# Editing a nanobody against an ABM domain-containing protein

The surface covered by this nanobody lay where helices, strands and a loop of its target, an ABM domain-containing protein, came together. It offered a hydrophobic patch, exposed backbone groups and a rim of charged side chains. All structures and binding effects described here were computed, and none was measured.

Target sequence: MVITAIFEAKPGKADQLRKELENGARQSWQEAGVLSYAVHELSDKPGVFMNIEVYRDEDAFKSHLDSPHVKAFLGMLDDLLANPLTVYQARALFAGENPKSSI

Starting nanobody: QVQLQESGGGLVQAGGSLRLSCTTSGRLPFFYYVSWFRQAPGEEREFVGAISAEGDSTYYADSVKGRFTISRDNAKNTFYLQMNSLKTEDTAVYYCAAGFPGGVPSRPRWYNYWGQGTQVTVSS

Modelled complex:
Amino acid sequence: MVITAIFEAKPGKADQLRKELENGARQSWQEAGVLSYAVHELSDKPGVFMNIEVYRDEDAFKSHLDSPHVKAFLGMLDDLLANPLTVYQARALFAGENPKSSI
Amino acid sequence: QVQLQESGGGLVQAGGSLRLSCTTSGRLPFFYYVSWFRQAPGEEREFVGAISAEGDSTYYADSVKGRFTISRDNAKNTFYLQMNSLKTEDTAVYYCAAGFPGGVPSRPRWYNYWGQGTQVTVSS
Repeated sequence: MVITAIFEAKPGKADQLRKELENGARQSWQEAGVLSYAVHELSDKPGVFMNIEVYRDEDAFKSHLDSPHVKAFLGMLDDLLANPLTVYQARALFAGENPKSSI
Repeated sequence: QVQLQESGGGLVQAGGSLRLSCTTSGRLPFFYYVSWFRQAPGEEREFVGAISAEGDSTYYADSVKGRFTISRDNAKNTFYLQMNSLKTEDTAVYYCAAGFPGGVPSRPRWYNYWGQGTQVTVSS
């Protein structure tokens, strides 16, 4: 199961948001249900970030959302984000057909 | 992308009941919330309540707790606000909204998608 999340920092909050996204990634890498967790900053929009995340299944994502570190991070977003958090849920197409078909 | 449409508003006497509907243009991701907000003339938008798209979590403002119930249909495309024991202060335009609220379901800024609103008028 694939999750794409887009975070747009308030003016002056980009550095703090980047630090919190790194902290979130480091903790998410310890979760058995997280198969991949990658943080990106948009090349033409400094302070806008995109996570590409892969979970074993929906239950793994529910466990991730219920974790203390995710709850703490989500609680900070009112102070950090300029716009609503954008989150897409997607299914992988052609997964496992080639090593390059997986992120 | 997600489109929301409210229906079921109208005129009702105090103490009466009314059910609002919010129809979504497709099935929401399971971690989304659908929320009801209301706004009286000259007032700020007020949180009424929220439900997770799966229906397993609900939240209510204190002003409506025990009188209003949020529910959904089996197809998860329609969300309901059942309003009982209506008071004149419940008179407002009611909006449904959908999104992932970032830990604060009561704040309108966290919802990406909004309906156009439906008027509810409670007469004494």

Numbering runs sequentially along each chain, without an antibody scheme. At the start, the binder's F30 and F31 in CDR1 and F100 and W110 in CDR3 lay across the patch. Its E54 paired with target K62, and its R107 and R109 with target D78. Each step was compared with the baseline, the best design up to that point, and edits were carried forward only when they produced a new baseline.

## Step 1: V104S

V104S in CDR3 was computed to be about neutral. Neither valine nor the more polar serine held a lasting contact with the target.

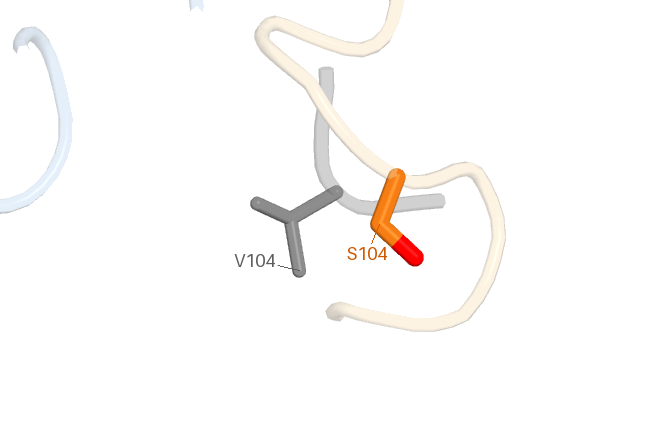
V104S, with the old side chain gray and the new one orange; target residues, blue in other close-ups, are too distant to appear. Throughout, dashed lines are the polar contacts of just the one model drawn; only those that persist from model to model count as bonds in the text.

## Step 2: R107G

R107G in CDR3 left predicted stability essentially unchanged. Glycine gave up the packing and salt bridge with target D78, while binder P29 settled against target Q89. The bridge may have been dispensable because binder R109 also paired with D78.

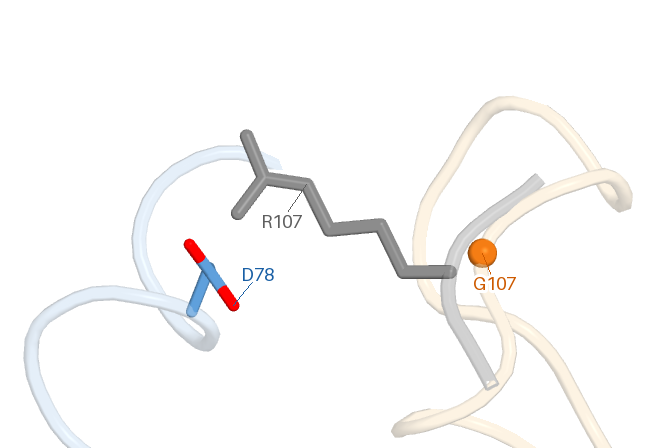
R107G beside target D78.

## Step 3: F31L, R109Y and W110V

Combining F31L in CDR1 with R109Y and W110V in CDR3 was predicted to destabilize the complex greatly. F31 had nestled among target I3, F61, L65, V87 and Q89. R109 had bonded to target D78 and L81, and W110 had covered those residues along with L77 and P84. The variant could not be placed reliably, and no single edit could be blamed.

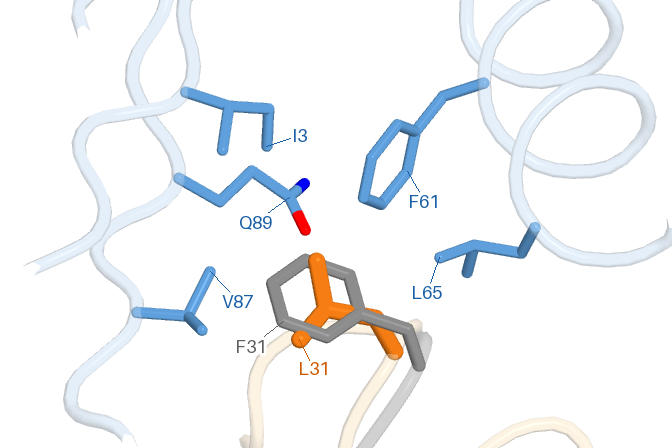
F31L with target I3, F61, L65, V87 and Q89.

## Step 4: F31S

On its own, F31S was computed to be unfavorable. Serine still touched target F61 and formed hydrogen bonds to Q89, but no longer reached I3, L65 or V87. The new polar bonds apparently could not repay the loss of a buried aromatic ring.

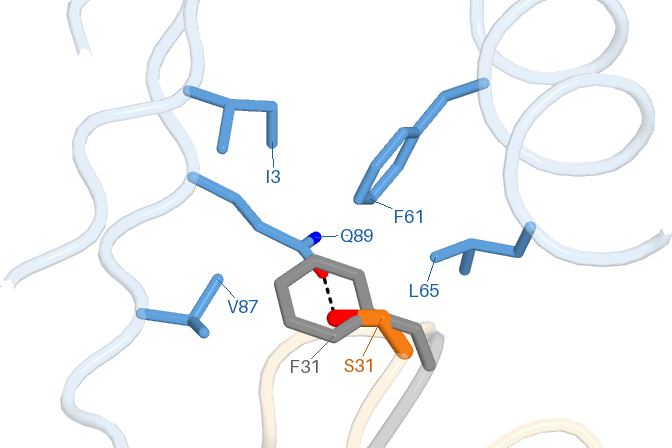
F31S with target I3, F61, L65, V87 and Q89.

## Step 5: F100W, W110Y and Y111H

The CDR3 edits F100W, W110Y and Y111H were together computed to be highly unfavorable. F100 had rested on target L65, L74, L85 and V87, while W110 and, faintly, Y111 had met target P84. Every replacement was aromatic, yet no dependable pose emerged, suggesting that ring size or polarity mattered somewhere in this group.

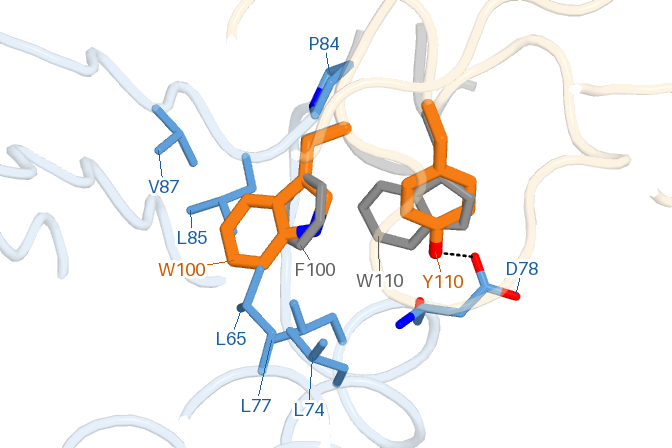
W110Y and F100W amid target L65, L74, L77, D78, P84, L85 and V87.

## Step 6: W110M

W110M was predicted to stabilize the complex and gave a new baseline. Tryptophan had contacted target L77, D78, L81 and P84, whereas methionine leaned only on D78. A flexible nonpolar chain may have fitted more easily than the rigid ring, but the contacts alone did not explain the gain.

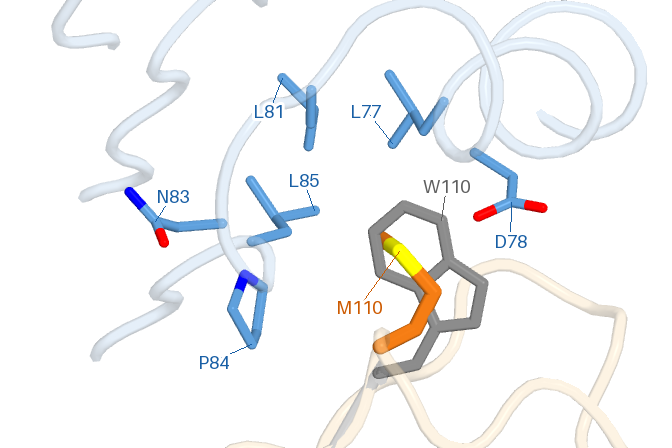
W110M near target L77, D78, L81 and P84.

## Step 7: F31Q and E54W

Pairing F31Q with E54W in CDR2 was predicted to destabilize the complex severely. The edits removed the ring from the hydrophobic patch and the acid that had paired with target K62, and the resulting pose was uncertain. Step 4 made the lost ring a plausible cause, although the bulky tryptophan could have contributed.

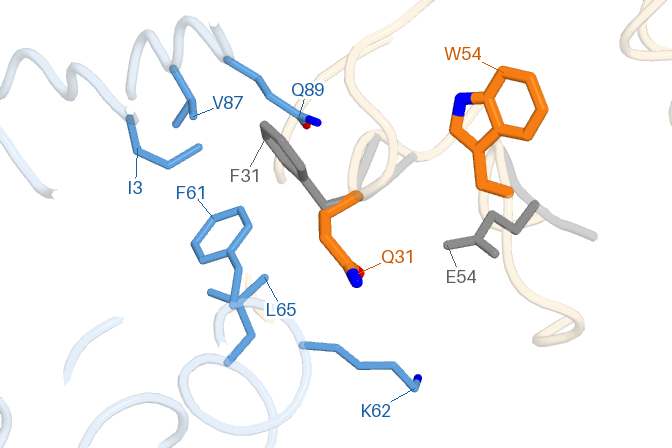
F31Q and E54W with target I3, F61, K62, L65, V87 and Q89.

## Step 8: E54I and V104S

E54I with V104S was computed to be favorable, and both joined W110M in the baseline. Isoleucine surrendered the salt bridge to target K62 without finding another partner, and serine grazed target D78. Binder M110 gained contact with target L77, while binder F30 lost target Q89. The earlier neutrality of V104S pointed toward E54I, but that test had used a different baseline, so the credit remained uncertain.

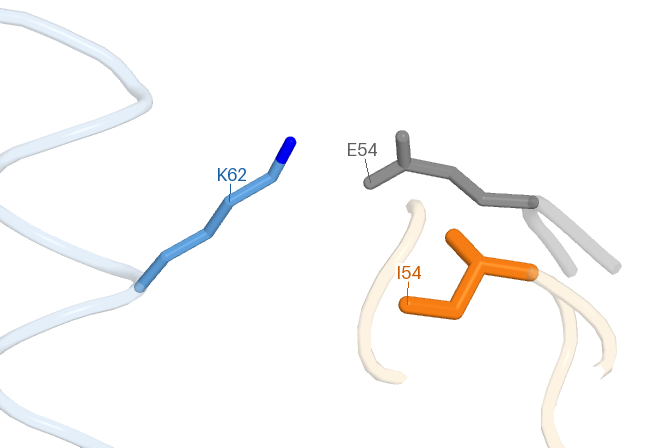
E54I beside target K62.

## Step 9: S57D

S57D in CDR2 made no appreciable difference to predicted stability. Neither residue engaged the target. Packing lapsed between binder F100 and target V87 and between binder R107 and target D78, at no evident cost.

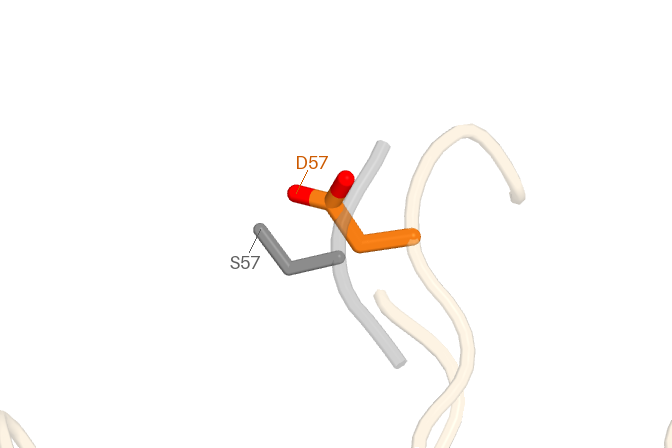
S57D, with no target residue near enough to draw.

## Step 10: P29A, F31G and R109S

Together, P29A and F31G in CDR1 and R109S in CDR3 were computed to be very unfavorable. Alanine sat closer against target Q89, but glycine merely brushed target L65. Serine lost the arginine's salt bridge to target D78 and its hydrogen bonds to the backbone of D78, L81 and A82. Hydrophobic and polar contacts vanished at once, so their costs could not be separated.

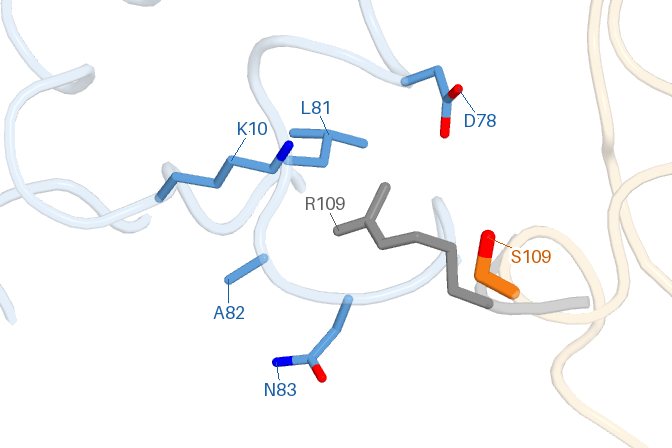
R109S with target K10, D78, L81, A82 and N83.

## Step 11: Y33T, G103L and P105I

Y33T in CDR1, with G103L and P105I in CDR3, was predicted to stabilize the complex, and all three entered the baseline. G103 had shared a backbone hydrogen bond with target L74; leucine instead lay against target G75. A helical glycine leaves room for a partner's side chain, which may explain the fit. Binder positions 33 and 105 had no persistent contacts before or after, but could have influenced loop shape.

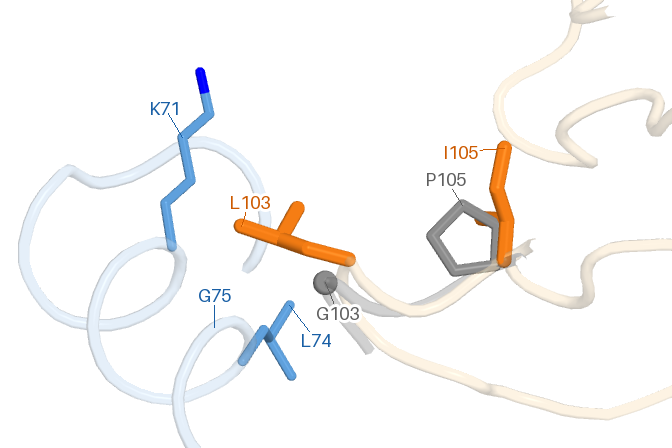
G103L and P105I near target K71, L74 and G75.

## Step 12: R107K

The computed effect of R107K was negligible. Lysine preserved the positive charge and the salt bridge to target D78, at a position where even glycine had been tolerated.

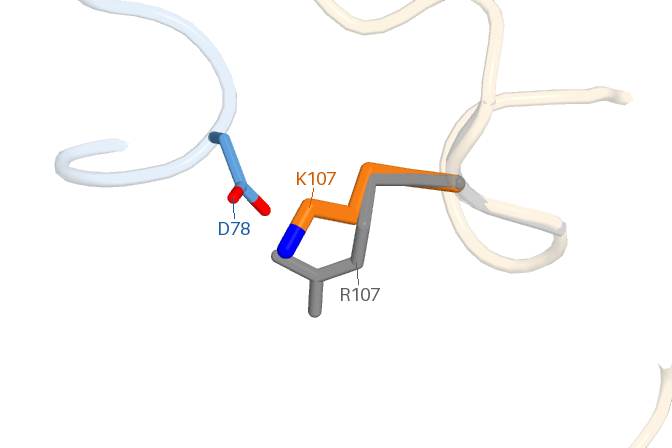
R107K beside target D78.

## Step 13: R109G

R109G was predicted to destabilize the complex sharply. Glycine only skimmed target P84, abandoning the salt bridge to D78 and the backbone bonds to D78, L81 and A82. Arginine can donate hydrogen bonds to several oxygens at once, and that network seemed to outweigh any repulsion from nearby target K10. Glycine may also have loosened CDR3.

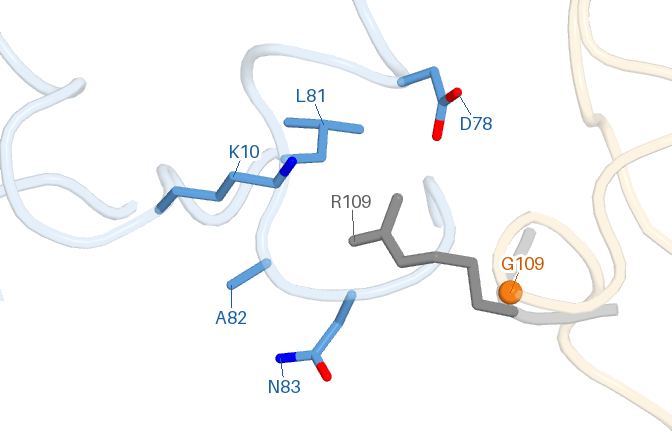
R109G with target K10, D78, L81, A82 and N83.

## Step 14: Y111D

Y111D in CDR3 was computed to be strongly unfavorable. Tyrosine had made only glancing contact with target P84, and the variant had no reliable pose, so direct contacts did not account for the loss. The ring perhaps supported the loop that presented binder R109 and M110.

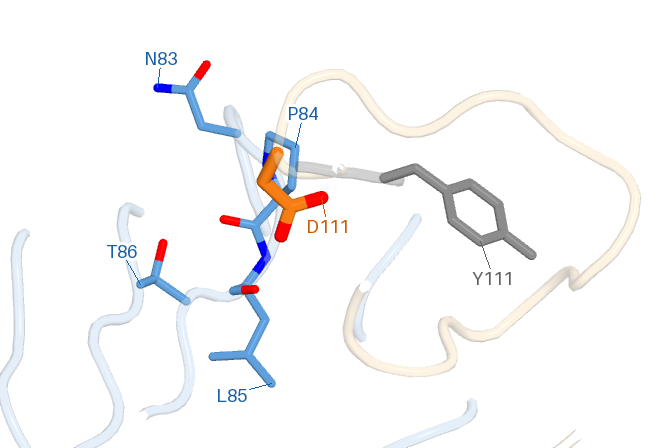
Y111D, overlaid on the earlier design's pose, near target N83, P84, L85 and T86.

## Step 15: Y32K and S104K

Y32K in CDR1 and S104K in CDR3 were jointly predicted to destabilize the complex by a wide margin. Each lysine kept its predecessor's contact: a hydrogen bond to the target V87 backbone from position 32, and packing against target D78 from position 104. However, binder F31, L103 and R109 lost target L65, G75 and A82, respectively. One or both long, charged chains may have disturbed the wider fit.

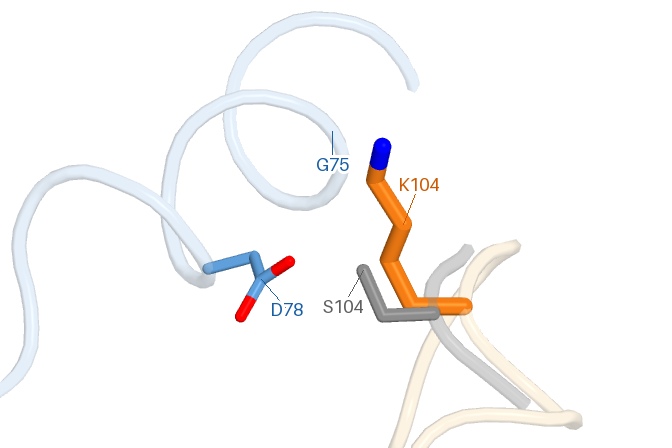
S104K beside target G75 and D78.

## Step 16: I54R

Predicted stability held roughly level with I54R. Isoleucine had lightly touched target L65 and D66, whereas arginine lay along target K62. Added packing may have offset the meeting of like charges, or this rim position may simply have contributed little directly.

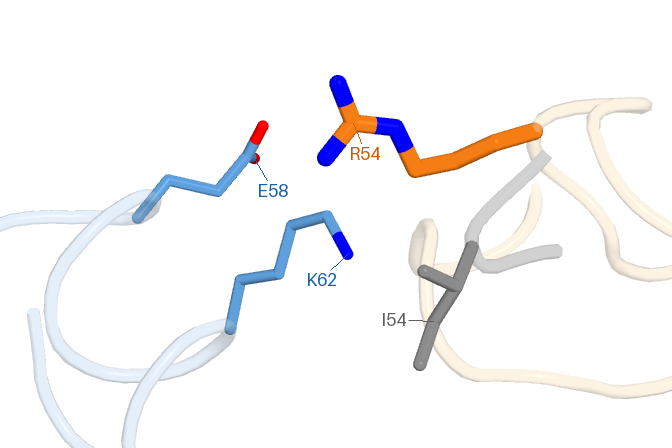
I54R near target E58 and K62, with the old binder overlaid on the new pose.

## Step 17: F31Q, I54Q and R107N

The combination of F31Q, I54Q and R107N was computed to be heavily unfavorable. Q31 retained only target L65, Q54 scarcely reached target K62, and N107 exchanged the salt bridge to target D78 for a hydrogen bond. Binder F30 also lost target F61, and binder F100 lost target L74 and L85. Given the tolerance seen at positions 54 and 107, F31Q was the likeliest cause.

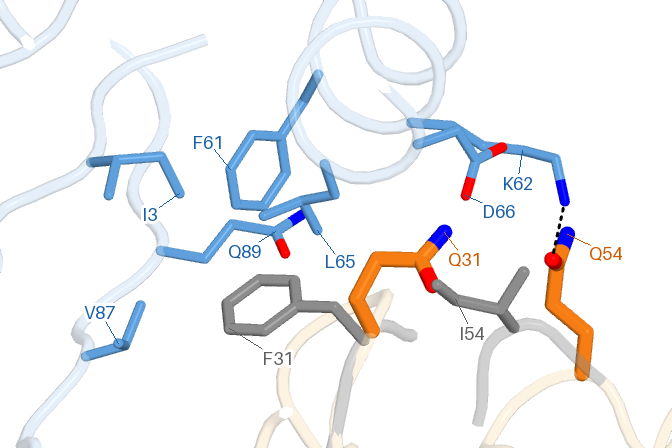
F31Q and I54Q with target I3, F61, K62, L65, D66, V87 and Q89.

## Step 18: F31L

F31L alone was predicted to destabilize the complex greatly. Leucine contacted F61, K62 and L65 on the target helix but lost the packing with I3, V87 and Q89 on the strands. A new backbone hydrogen bond from binder F30 to target Q89 did not compensate. Hydrophobicity seemed insufficient without the reach of the flat phenyl ring.

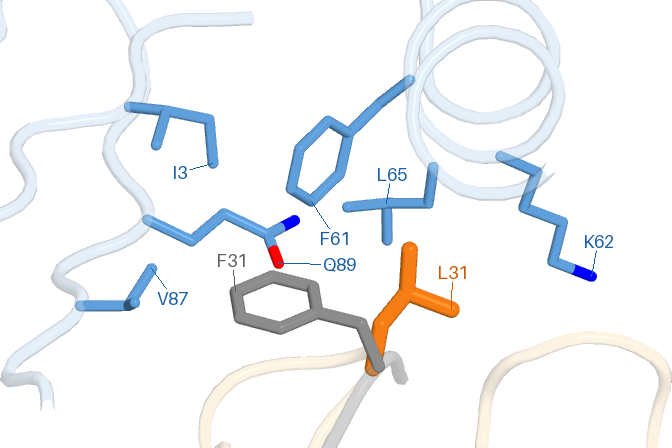
F31L with target I3, F61, K62, L65, V87 and Q89.

## The final design

The best design arose in step 11 and carried Y33T, E54I, G103L, V104S, P105I and W110M. It was computed to be far more favorable than the start, with a confidently modelled interface.

Final sequence: QVQLQESGGGLVQAGGSLRLSCTTSGRLPFFYTVSWFRQAPGEEREFVGAISAIGDSTYYADSVKGRFTISRDNAKNTFYLQMNSLKTEDTAVYYCAAGFPGLSISRPRMYNYWGQGTQVTVSS

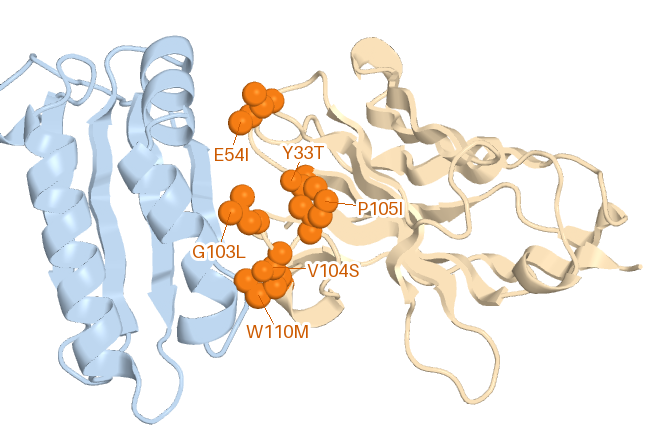
The final complex, with the target pale blue, the binder pale orange and side chains that differ from the start as orange spheres.

## What this target wants from a binder

The predictions favored phenylalanine at binder position 31, spanning the target's helix and strands, and arginine at 109, engaging target D78 and the neighboring backbone. Binder F30 and F100 extended the hydrophobic cover, while Y32 and N112 formed hydrogen bonds along target L85 to V87, although none of these four was edited alone.

Methionine was preferred to tryptophan at binder position 110. Leucine at 103, facing target G75, and isoleucine at 54 belonged to favorable combinations, without proof of their separate worth. Positions 57 and 107 tolerated the single edits tried, and the salt bridges from 54 and 107 appeared optional.

The predictions argued against smaller or polar replacements for binder F31, removing the R109 side chain, placing aspartate at 111, and introducing lysines at 32 and 104 together.